The target was a DUF4440 domain-containing protein from Actinomycetes.

Target sequence: MTGKDAMDLVDAERHLHAAQRCGDLDALDALLHPRVVGAGPDGALFTKADDLDTYRSGSLRILRLEEEAVTVRDEGKTGVTDLIATVEAIHDGTETVARLRYTRLWVHQDSRWRVIAATYAPR

Starting nanobody, numbered sequentially along its chain: EVQLVESGGGLVQAGESLRLSCAASGSISNAASMGWYRQPPGKQREGVAAITRYFGTIYAESVKGRFAISKANAKNTVYLQMNSLRPEDTAVYYCKVRIRGQDYWGQGTQVTVSS

Backbone model:
């Protein structure tokens, strides 16, 4: 019985990145808490609706996402994922490659993990 | 509906600077992206610089190190500082803001850089 909750959270993180890469709105909706708060590199806050709108509109298209340093800490009802990823994307017609640190706080509710807070920072 | 008004264009000599402003009629603090595009004479419109939700600021390779984009949420204004201007920067510059899935464009402001 090896770390089932930790594996579930790792799987949730991977599912989130796959949903972001594909623009899968149903998966994103399932993985984001209704009251999630995100903070971008400039410190501006955004909501679940804001996050979904970015993918719905096609404003952001992820071409490649490579995870490197992944840390997962499962505390049972809450968890933290922290990772560095290299992201190649097209944003409103402009191609960019960025190395970003993602830190996410997750809550375990109704037998599922949902992101309730997230930050993004260039590295 | 958000209206955008660009200002700050003009005629300058190569090597000089200009600062473009884009005033929005409503709040831009929750925009998914905001940025500047340009259309050189006889060419297609191209991206110049943007402030993005997830990546911060991004720049076209041709302007990196010379241009800087910024915003003032309290003034609902986006800026483009253009330094070390070159004749190839000559174009009509457009502001664009994306809010709640809708794109809003300004009317454009002419920047002409003489050699």
């Amino acid at each position: 019985m090896t770390g089932k909750d930790a594996m579930d959270l790792v799987d949730a993180e991977r599912h989130l990145h796959a949903a972001q890469r594909c623009g899968d709105l149903d998966a994103l909706d399932a993985l984001l808490h209704p009251r999630v708060v995100g903070a971008g590199p400039d410190g501006a806050l955004f909501t679940k609706a804001d996050d979904l709108d970015t993918y719905r509109s096609g404003s952001l298209r992820i071409l490649r996402l490579e995870e490197e340093a992944v840390t997962v800490r499962d505390e049972g009802k809450t968890g933290v994922t922290d990772l560095i990823a290299t992201v190649e994307a097209i944003h409103d017609g402009t191609e960019t490659v960025a190395r970003l640190r993602y830190t996410r706080l997750w809550v375990h509710q109704d037998s599922r993990w949902r992101v309730i807070a997230a930050t993004y920072a260039p590295r | 509906e958000v209206q955008l008004v660009e200002s700050g264009g003009g005629l300058v000599q190569a090597g000089e600077s200009l600062r473009l402003s884009c005033a929005a009629s409503g709040s831009i603090s929750n925009a998914a992206s905001m940025g500047w595009y340009r259309q050189p004479p006889g060419k297609q419109r191209e991206g110049v610089a943007a402030i993005t939700r997830y990546f911060g600021t991004i720049y076209a390779e041709s302007v990196k190190g010379r241009f800087a984009i910024s915003k003032a949420n309290a003034k609902n204004t986006v800026y483009l500082q253009m330094n070390s201007l070159r004749p190839e920067d000559t174009a009509v510059y457009y502001c664009k803001v994306r809010i709640r899935g809708q794109d809003y464009w300004g009317q454009g402001t002419q920047v002409t850089v003489s050699s």

All structures and binding effects here were computed, not measured, and may be mistaken.

Round 1 tried p.Ala32Val + p.Tyr54Phe + p.Ile99Ala. In CDR2, Tyr54 had packed against target Phe46, Thr54, Leu60 and Tyr120 and hydrogen-bonded to Asp51. Ala32 had grazed target Thr54, and Ile99 had no lasting contact. The modelled interface deteriorated, leaving no reliable pose. Losing the tyrosine hydroxyl may have contributed.

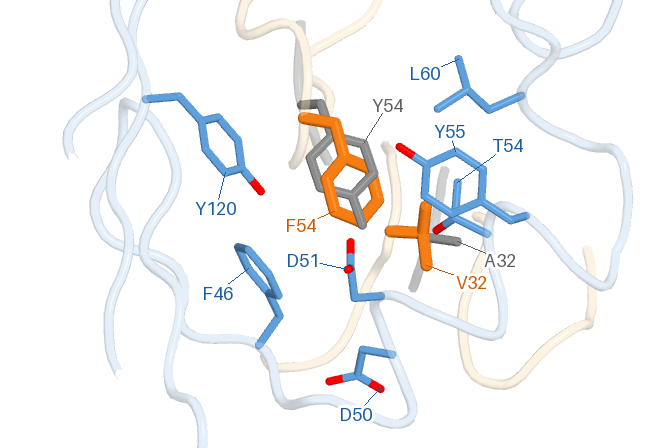
Binder p.Tyr54Phe and p.Ala32Val near target Asp51 and Thr54, with old side chains gray, new ones orange and target residues blue. Throughout, dashed lines are the polar contacts of just the one model drawn; the description keeps to bonds found in a majority of the models.

Round 2 combined p.Tyr54Ile + p.Arg98Leu, replacing the same tyrosine and a CDR3 arginine that had touched target Ser57 and Ser59. The pair was predicted to weaken binding. Its placement was uncertain, perhaps because neither new side chain could hydrogen-bond.

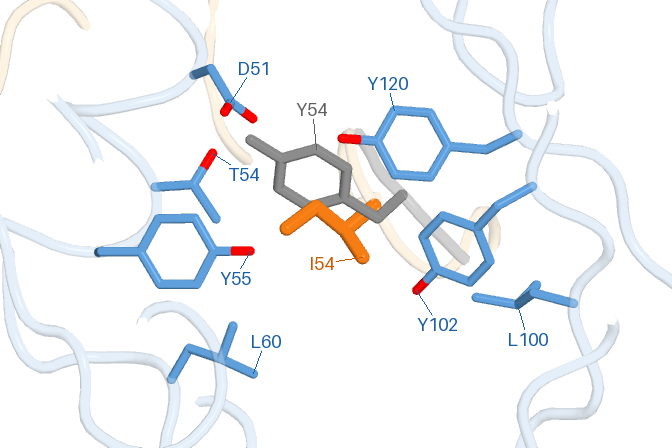
Binder p.Tyr54Ile beside target Asp51, Leu60 and Tyr120.

In round 3, p.Ala32Pro + p.Gly56Phe changed residues that had only brushed target Thr54 and Pro41, respectively. The variant was predicted to bind far worse. No dependable pose emerged; proline's rigidity or the loss of a flexible glycine may have distorted the loops.

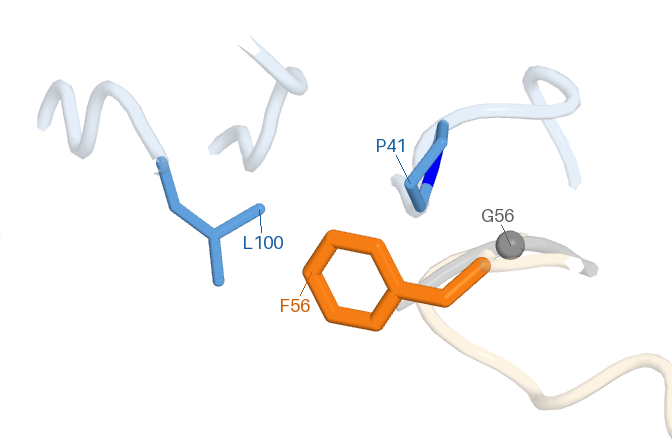
Binder p.Gly56Phe, overlaid on the baseline pose, with target Pro41 and Leu100.

Round 4 made p.Gly56Phe + p.Gly101Arg. Besides Gly56, near target Pro41, this replaced a CDR3 glycine whose backbone had hydrogen-bonded to target Asp53. The edits were predicted to be damaging. The pose was unresolved, and either bulky replacement could have crowded its loop.

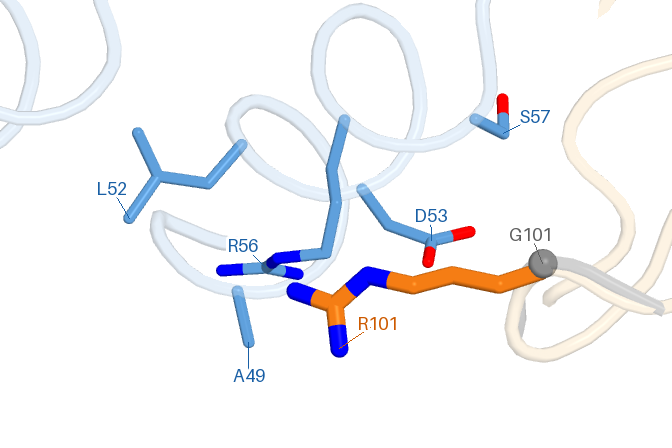
Binder p.Gly101Arg, overlaid on the baseline pose, with target Asp53, Arg56 and Ser57.

Round 5 tested p.Lys96Gly + p.Gly101Ser, at CDR3 residues that had formed a salt bridge with target Asp92 and the backbone bond to Asp53. The pair was predicted to be tolerated, without displacing the baseline. Gly96 made no stable contact and Ser101 only grazed the target, but binder Arg98 took over the salt bridge, which probably compensated.

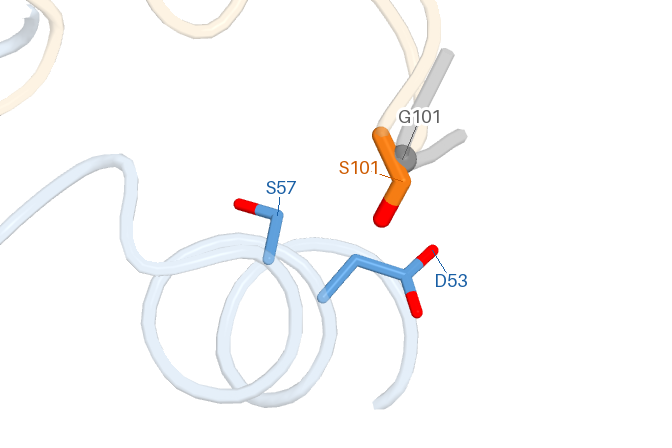
Binder p.Gly101Ser next to target Asp53 and Ser57.

Round 6 introduced p.Thr52Val + p.Phe55Ile + p.Lys96Arg. Thr52 had rested on target His91, and Lys96 had paired with Asp92. Phe55 had covered target Leu60, Val87, Ala89, His91, Thr96, Ala98 and Leu100. The modelled interface improved greatly, and this became the baseline.

Val52 packed on target Leu60 as well as His91, while Ile55 kept Leu60. Arg96 retained the salt bridge and added a hydrogen bond to target Ser59. Valine's nonpolar surface and arginine's branched, charged tip plausibly suited these neighbours, although no edit was isolated.

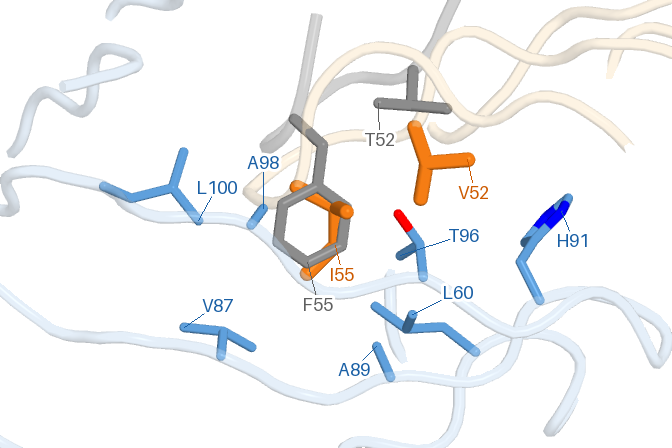
Binder p.Phe55Ile and p.Thr52Val among target Leu60, Ala89 and His91.

Round 7 applied p.Ser29Thr + p.Ile58Gln + p.Arg96Asp. Ser29 had skimmed target Ala44, Ile58 had packed on His91, Thr94 and Thr96, and Arg96 had held Ser59 and Asp92. The set was predicted to weaken binding sharply. Thr29 packed on target Ala44 and Gln58 gained hydrogen bonds, but Asp96 lost both partners. Since glycine had been tolerated there, repulsion from target Asp92 may have mattered beyond the missing salt bridge.

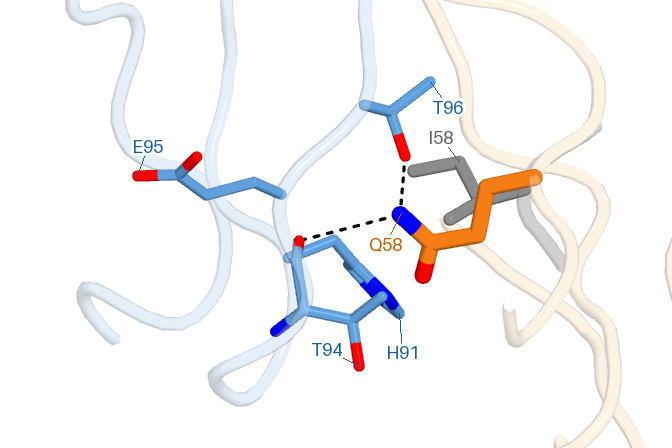
Binder p.Ile58Gln alongside target His91, Thr94 and Thr96.

In round 8, p.Tyr59Arg + p.Arg100Asn altered residues in slight contact with target Thr94 and Asp53, respectively. The pair was predicted to be advantageous and was carried into the baseline. Arg59 merely brushed target Thr94 and Glu95, and Asn100 brushed Asp50 and Asp53, so the contacts did not explain the gain.

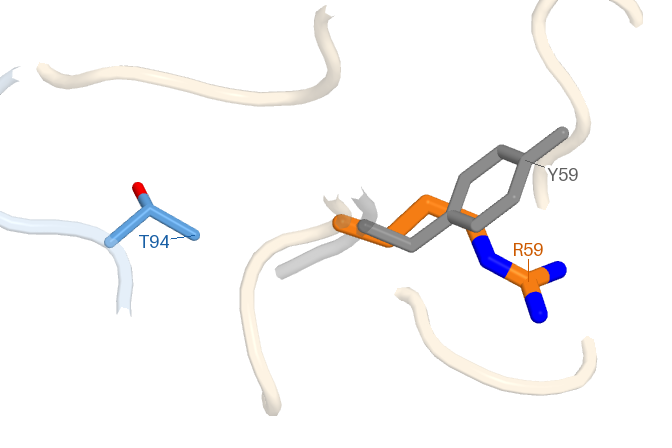
Binder p.Tyr59Arg near target Thr94.

Round 9 brought p.Asn30Tyr + p.Gly101Val. Asn30, in CDR1, had hydrogen-bonded to target Asp50, and Gly101 to Asp53. The modelled interface deteriorated markedly. Tyr30 only grazed target Leu45 and Asp50, while Val101 packed on Asp53 and Arg56 without the backbone bond. Bulk was apparently a poor substitute for polar contacts along this acidic helix.

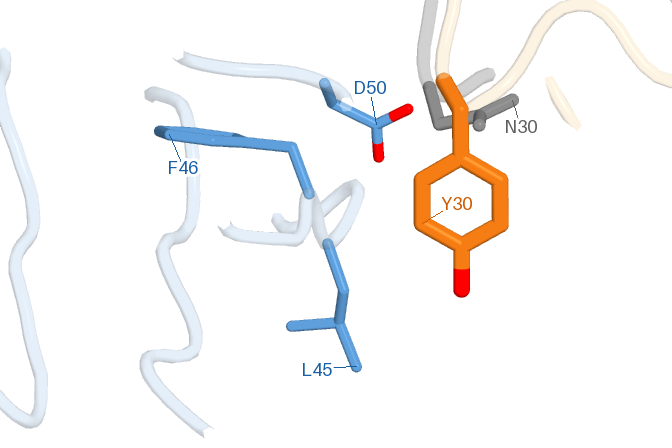
Binder p.Asn30Tyr with target Leu45, Phe46 and Asp50.

Round 10 tried p.Val52Thr + p.Tyr54Asn + p.Arg98Asp. Val52 had packed on target Leu60 and His91. Tyr54 had lain against target Phe46, Asp51, Tyr102 and Tyr120, hydrogen-bonding to the last three, and Arg98 had by then formed a salt bridge with Asp53. Much weaker binding was predicted, with no trustworthy pose. Lost packing and a negative charge facing target Asp53 were both plausible causes.

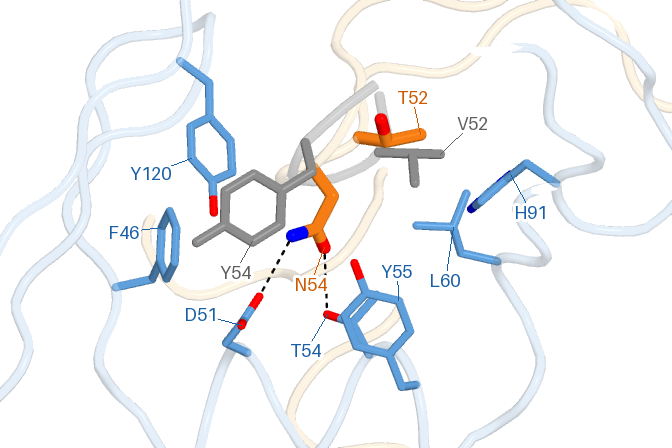
Binder p.Tyr54Asn and p.Val52Thr with target Phe46, Asp51, Leu60 and His91.

Round 11 paired p.Ser29Asn + p.Arg98Tyr. Ser29 had grazed target Ala44, while Arg98 had engaged Asp53 and Ser57. The modelled interface was about as good as before, and the baseline stayed. Asn29 remained marginal, Tyr98 packed on target Asp53 and Ser57, and binder Asn100 gained a backbone bond to Asp53. These contacts may have offset the lost salt bridge.

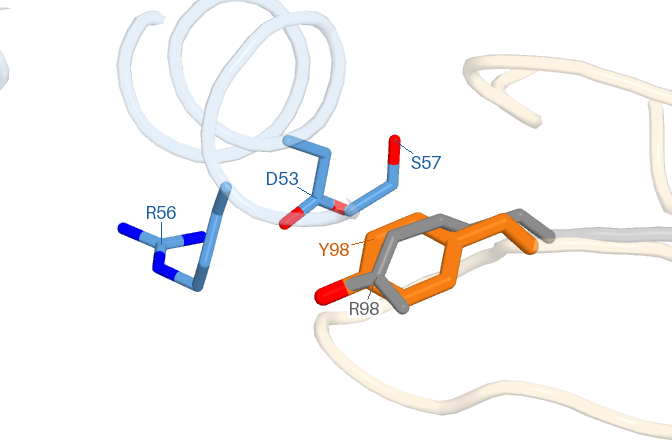
Binder p.Arg98Tyr beside target Asp53, Arg56 and Ser57.

Round 12 made p.Arg53Gln + p.Arg98His. In CDR2, Arg53 had packed on target Phe46, Asp50, Thr54 and Tyr120 and hydrogen-bonded to Thr54 and the Asp50 backbone; Arg98 had paired with Asp53. This variant was predicted to bind worse. Gln53 kept both bonds but packed only on target Phe46, and His98 hydrogen-bonded to Asp53. Reduced packing and less positive charge near the acidic helix probably counted against it.

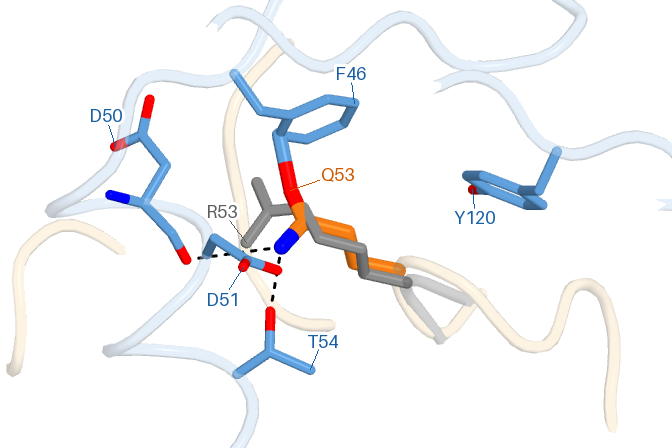
Binder p.Arg53Gln among target Phe46, Asp50, Thr54 and Tyr120.

Round 13 tested p.Asn30Gly + p.Ile55Phe + p.Arg96Lys. Asn30 had bonded to target Asp50, Ile55 had packed on Leu60 and Ala89, and Arg96 had reached Ser59 and Asp92. The edits were predicted to be highly damaging. Gly30 lost contact, Phe55 spread over the target's strands but left Leu60, and Lys96 kept only the salt bridge. As in round 6, broader coverage by phenylalanine did not accompany the better prediction, though the other edits could have been responsible.

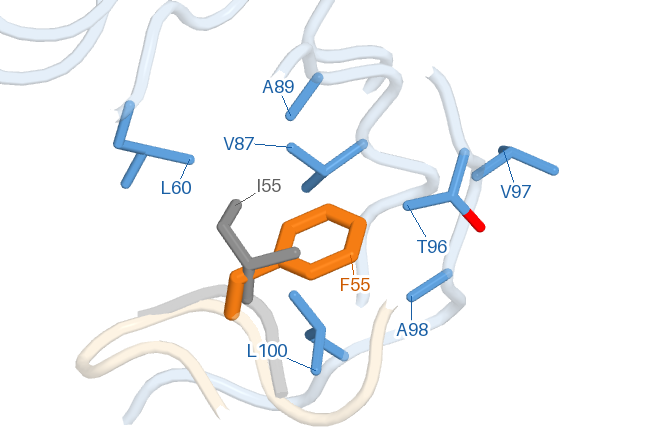
Binder p.Ile55Phe against target Leu60, Val87, Ala89 and Leu100.

In round 14, p.Ala32Asn + p.Val52Thr + p.Arg59Tyr replaced Val52, which had rested on target Leu60 and His91, and two residues at the fringe of the interface. The modelled interface deteriorated severely, and no pose was convincing. Two edits undid parts of earlier gains, but crowding by Asn32 was also possible.

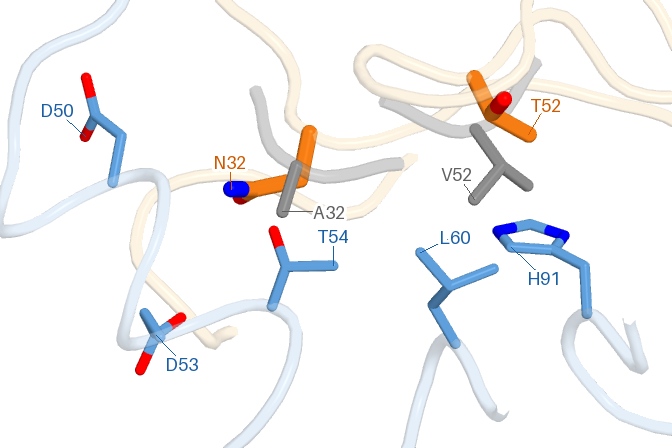
Binder p.Val52Thr and p.Ala32Asn with target Asp53, Thr54, Leu60 and His91.

Round 15 combined p.Ala32Val + p.Thr57Ile. Ala32 had lightly touched target Asp53 and Thr54, and Thr57 had brushed Thr96. The pair was predicted to weaken binding. Ile57 made no lasting contact, and Val32 packed on target Asp53 and Thr54. Binder Arg53 lost its packing on that threonine, suggesting that valine intruded on its space.

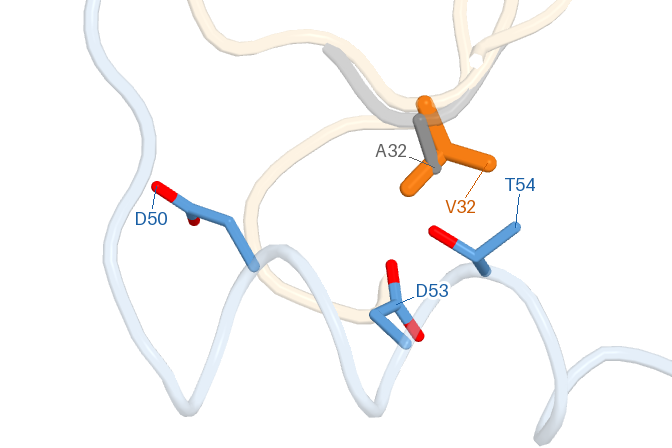
Binder p.Ala32Val next to target Asp50, Asp53 and Thr54.

Round 16 applied p.Asn30Val + p.Arg53Asn + p.Thr57Val. Asn30 and Arg53 had both bonded to target Asp50, while Thr57 had grazed Thr96. Worse binding was predicted. Val30 packed on target Phe46 and Asp50, and Val57 stayed peripheral. Asn53 hydrogen-bonded to target Thr54 and Asp51, while binder Tyr54 lost Asp51 and Phe46. The shorter side chain may have disturbed its neighbour's seating.

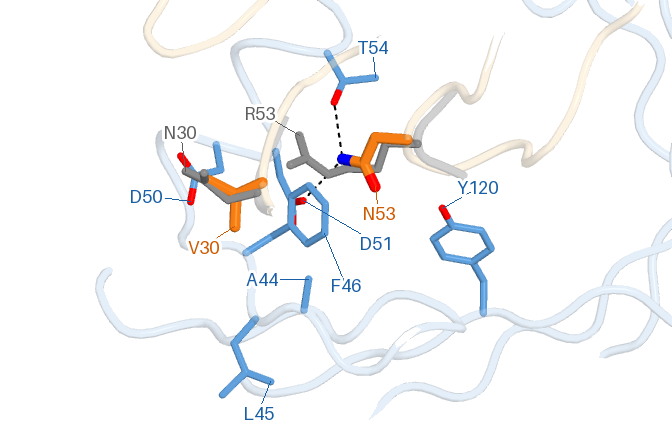
Binder p.Arg53Asn and p.Asn30Val with target Phe46, Asp50, Asp51 and Thr54.

Round 17 introduced p.Arg53Val + p.Gly101Asn, at residues that had bonded to target Asp50 and Thr54, and to Asp53, respectively. The design was predicted to bind far worse. Asn101 preserved the backbone bond, but Val53 retained only packing on target Phe46, and binder Tyr54 again lost Phe46 and its bond to Asp51. This pointed toward the loss of arginine as the likelier cause.

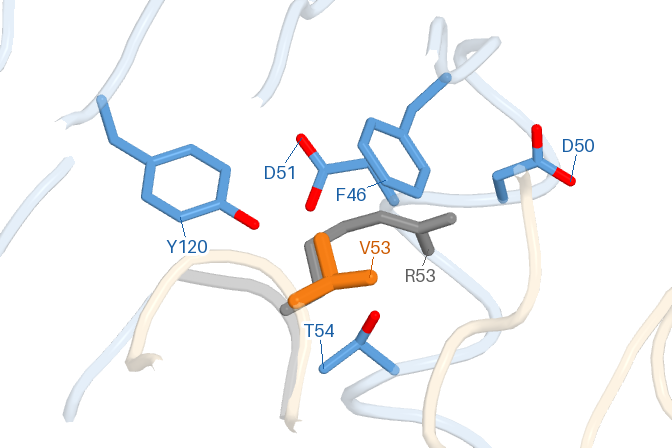
Binder p.Arg53Val among target Phe46, Asp50, Asp51 and Thr54.

The best design came from round 8 and carried p.Thr52Val + p.Phe55Ile + p.Tyr59Arg + p.Lys96Arg + p.Arg100Asn. It was predicted to bind far better than the start, with a confidently modelled interface.

Final sequence: EVQLVESGGGLVQAGESLRLSCAASGSISNAASMGWYRQPPGKQREGVAAIVRYIGTIRAESVKGRFAISKANAKNTVYLQMNSLRPEDTAVYYCRVRINGQDYWGQGTQVTVSS

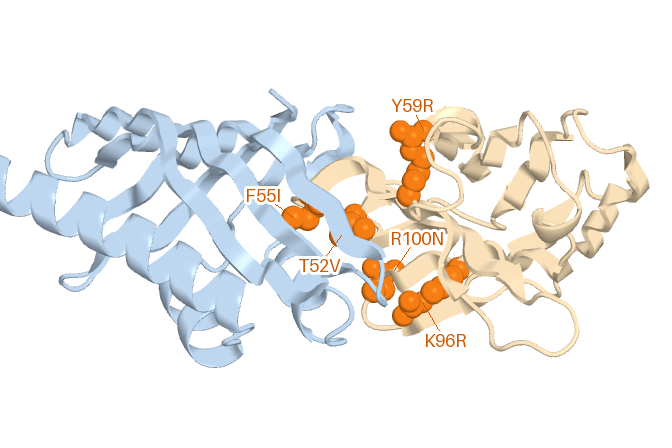
The final complex, with the target pale blue, the binder pale orange and side chains differing from the start as orange spheres.

The predictions favored a CDR2 core with the long, cationic Arg53 against target Phe46, Asp50 and Thr54, and the aromatic, hydroxyl-bearing Tyr54 against target Asp51, Tyr102 and Tyr120. Beside them, aliphatic Val52, Ile55 and Ile58 covered target Leu60, Ala89, His91 and nearby threonines.

Around this core, the favored residues answered the target's aspartates: binder Arg96 and framework Tyr37 met Asp92, Asn30 met Asp50, and the untested Lys71 and Asn73 met Asp42. Target Asp53 took the Gly101 backbone and Arg98, where tyrosine was also tolerated. Arg59 and Asn100 were favored together without a clear structural reason.

Because edits always came in groups, the warnings for individual positions remained inferences. The predictions argued against acidic residues at binder positions 96 and 98, shortening Arg53, replacing Tyr54 or Asn30, enlarging Ala32 or Gly56, and anything larger than serine at position 101.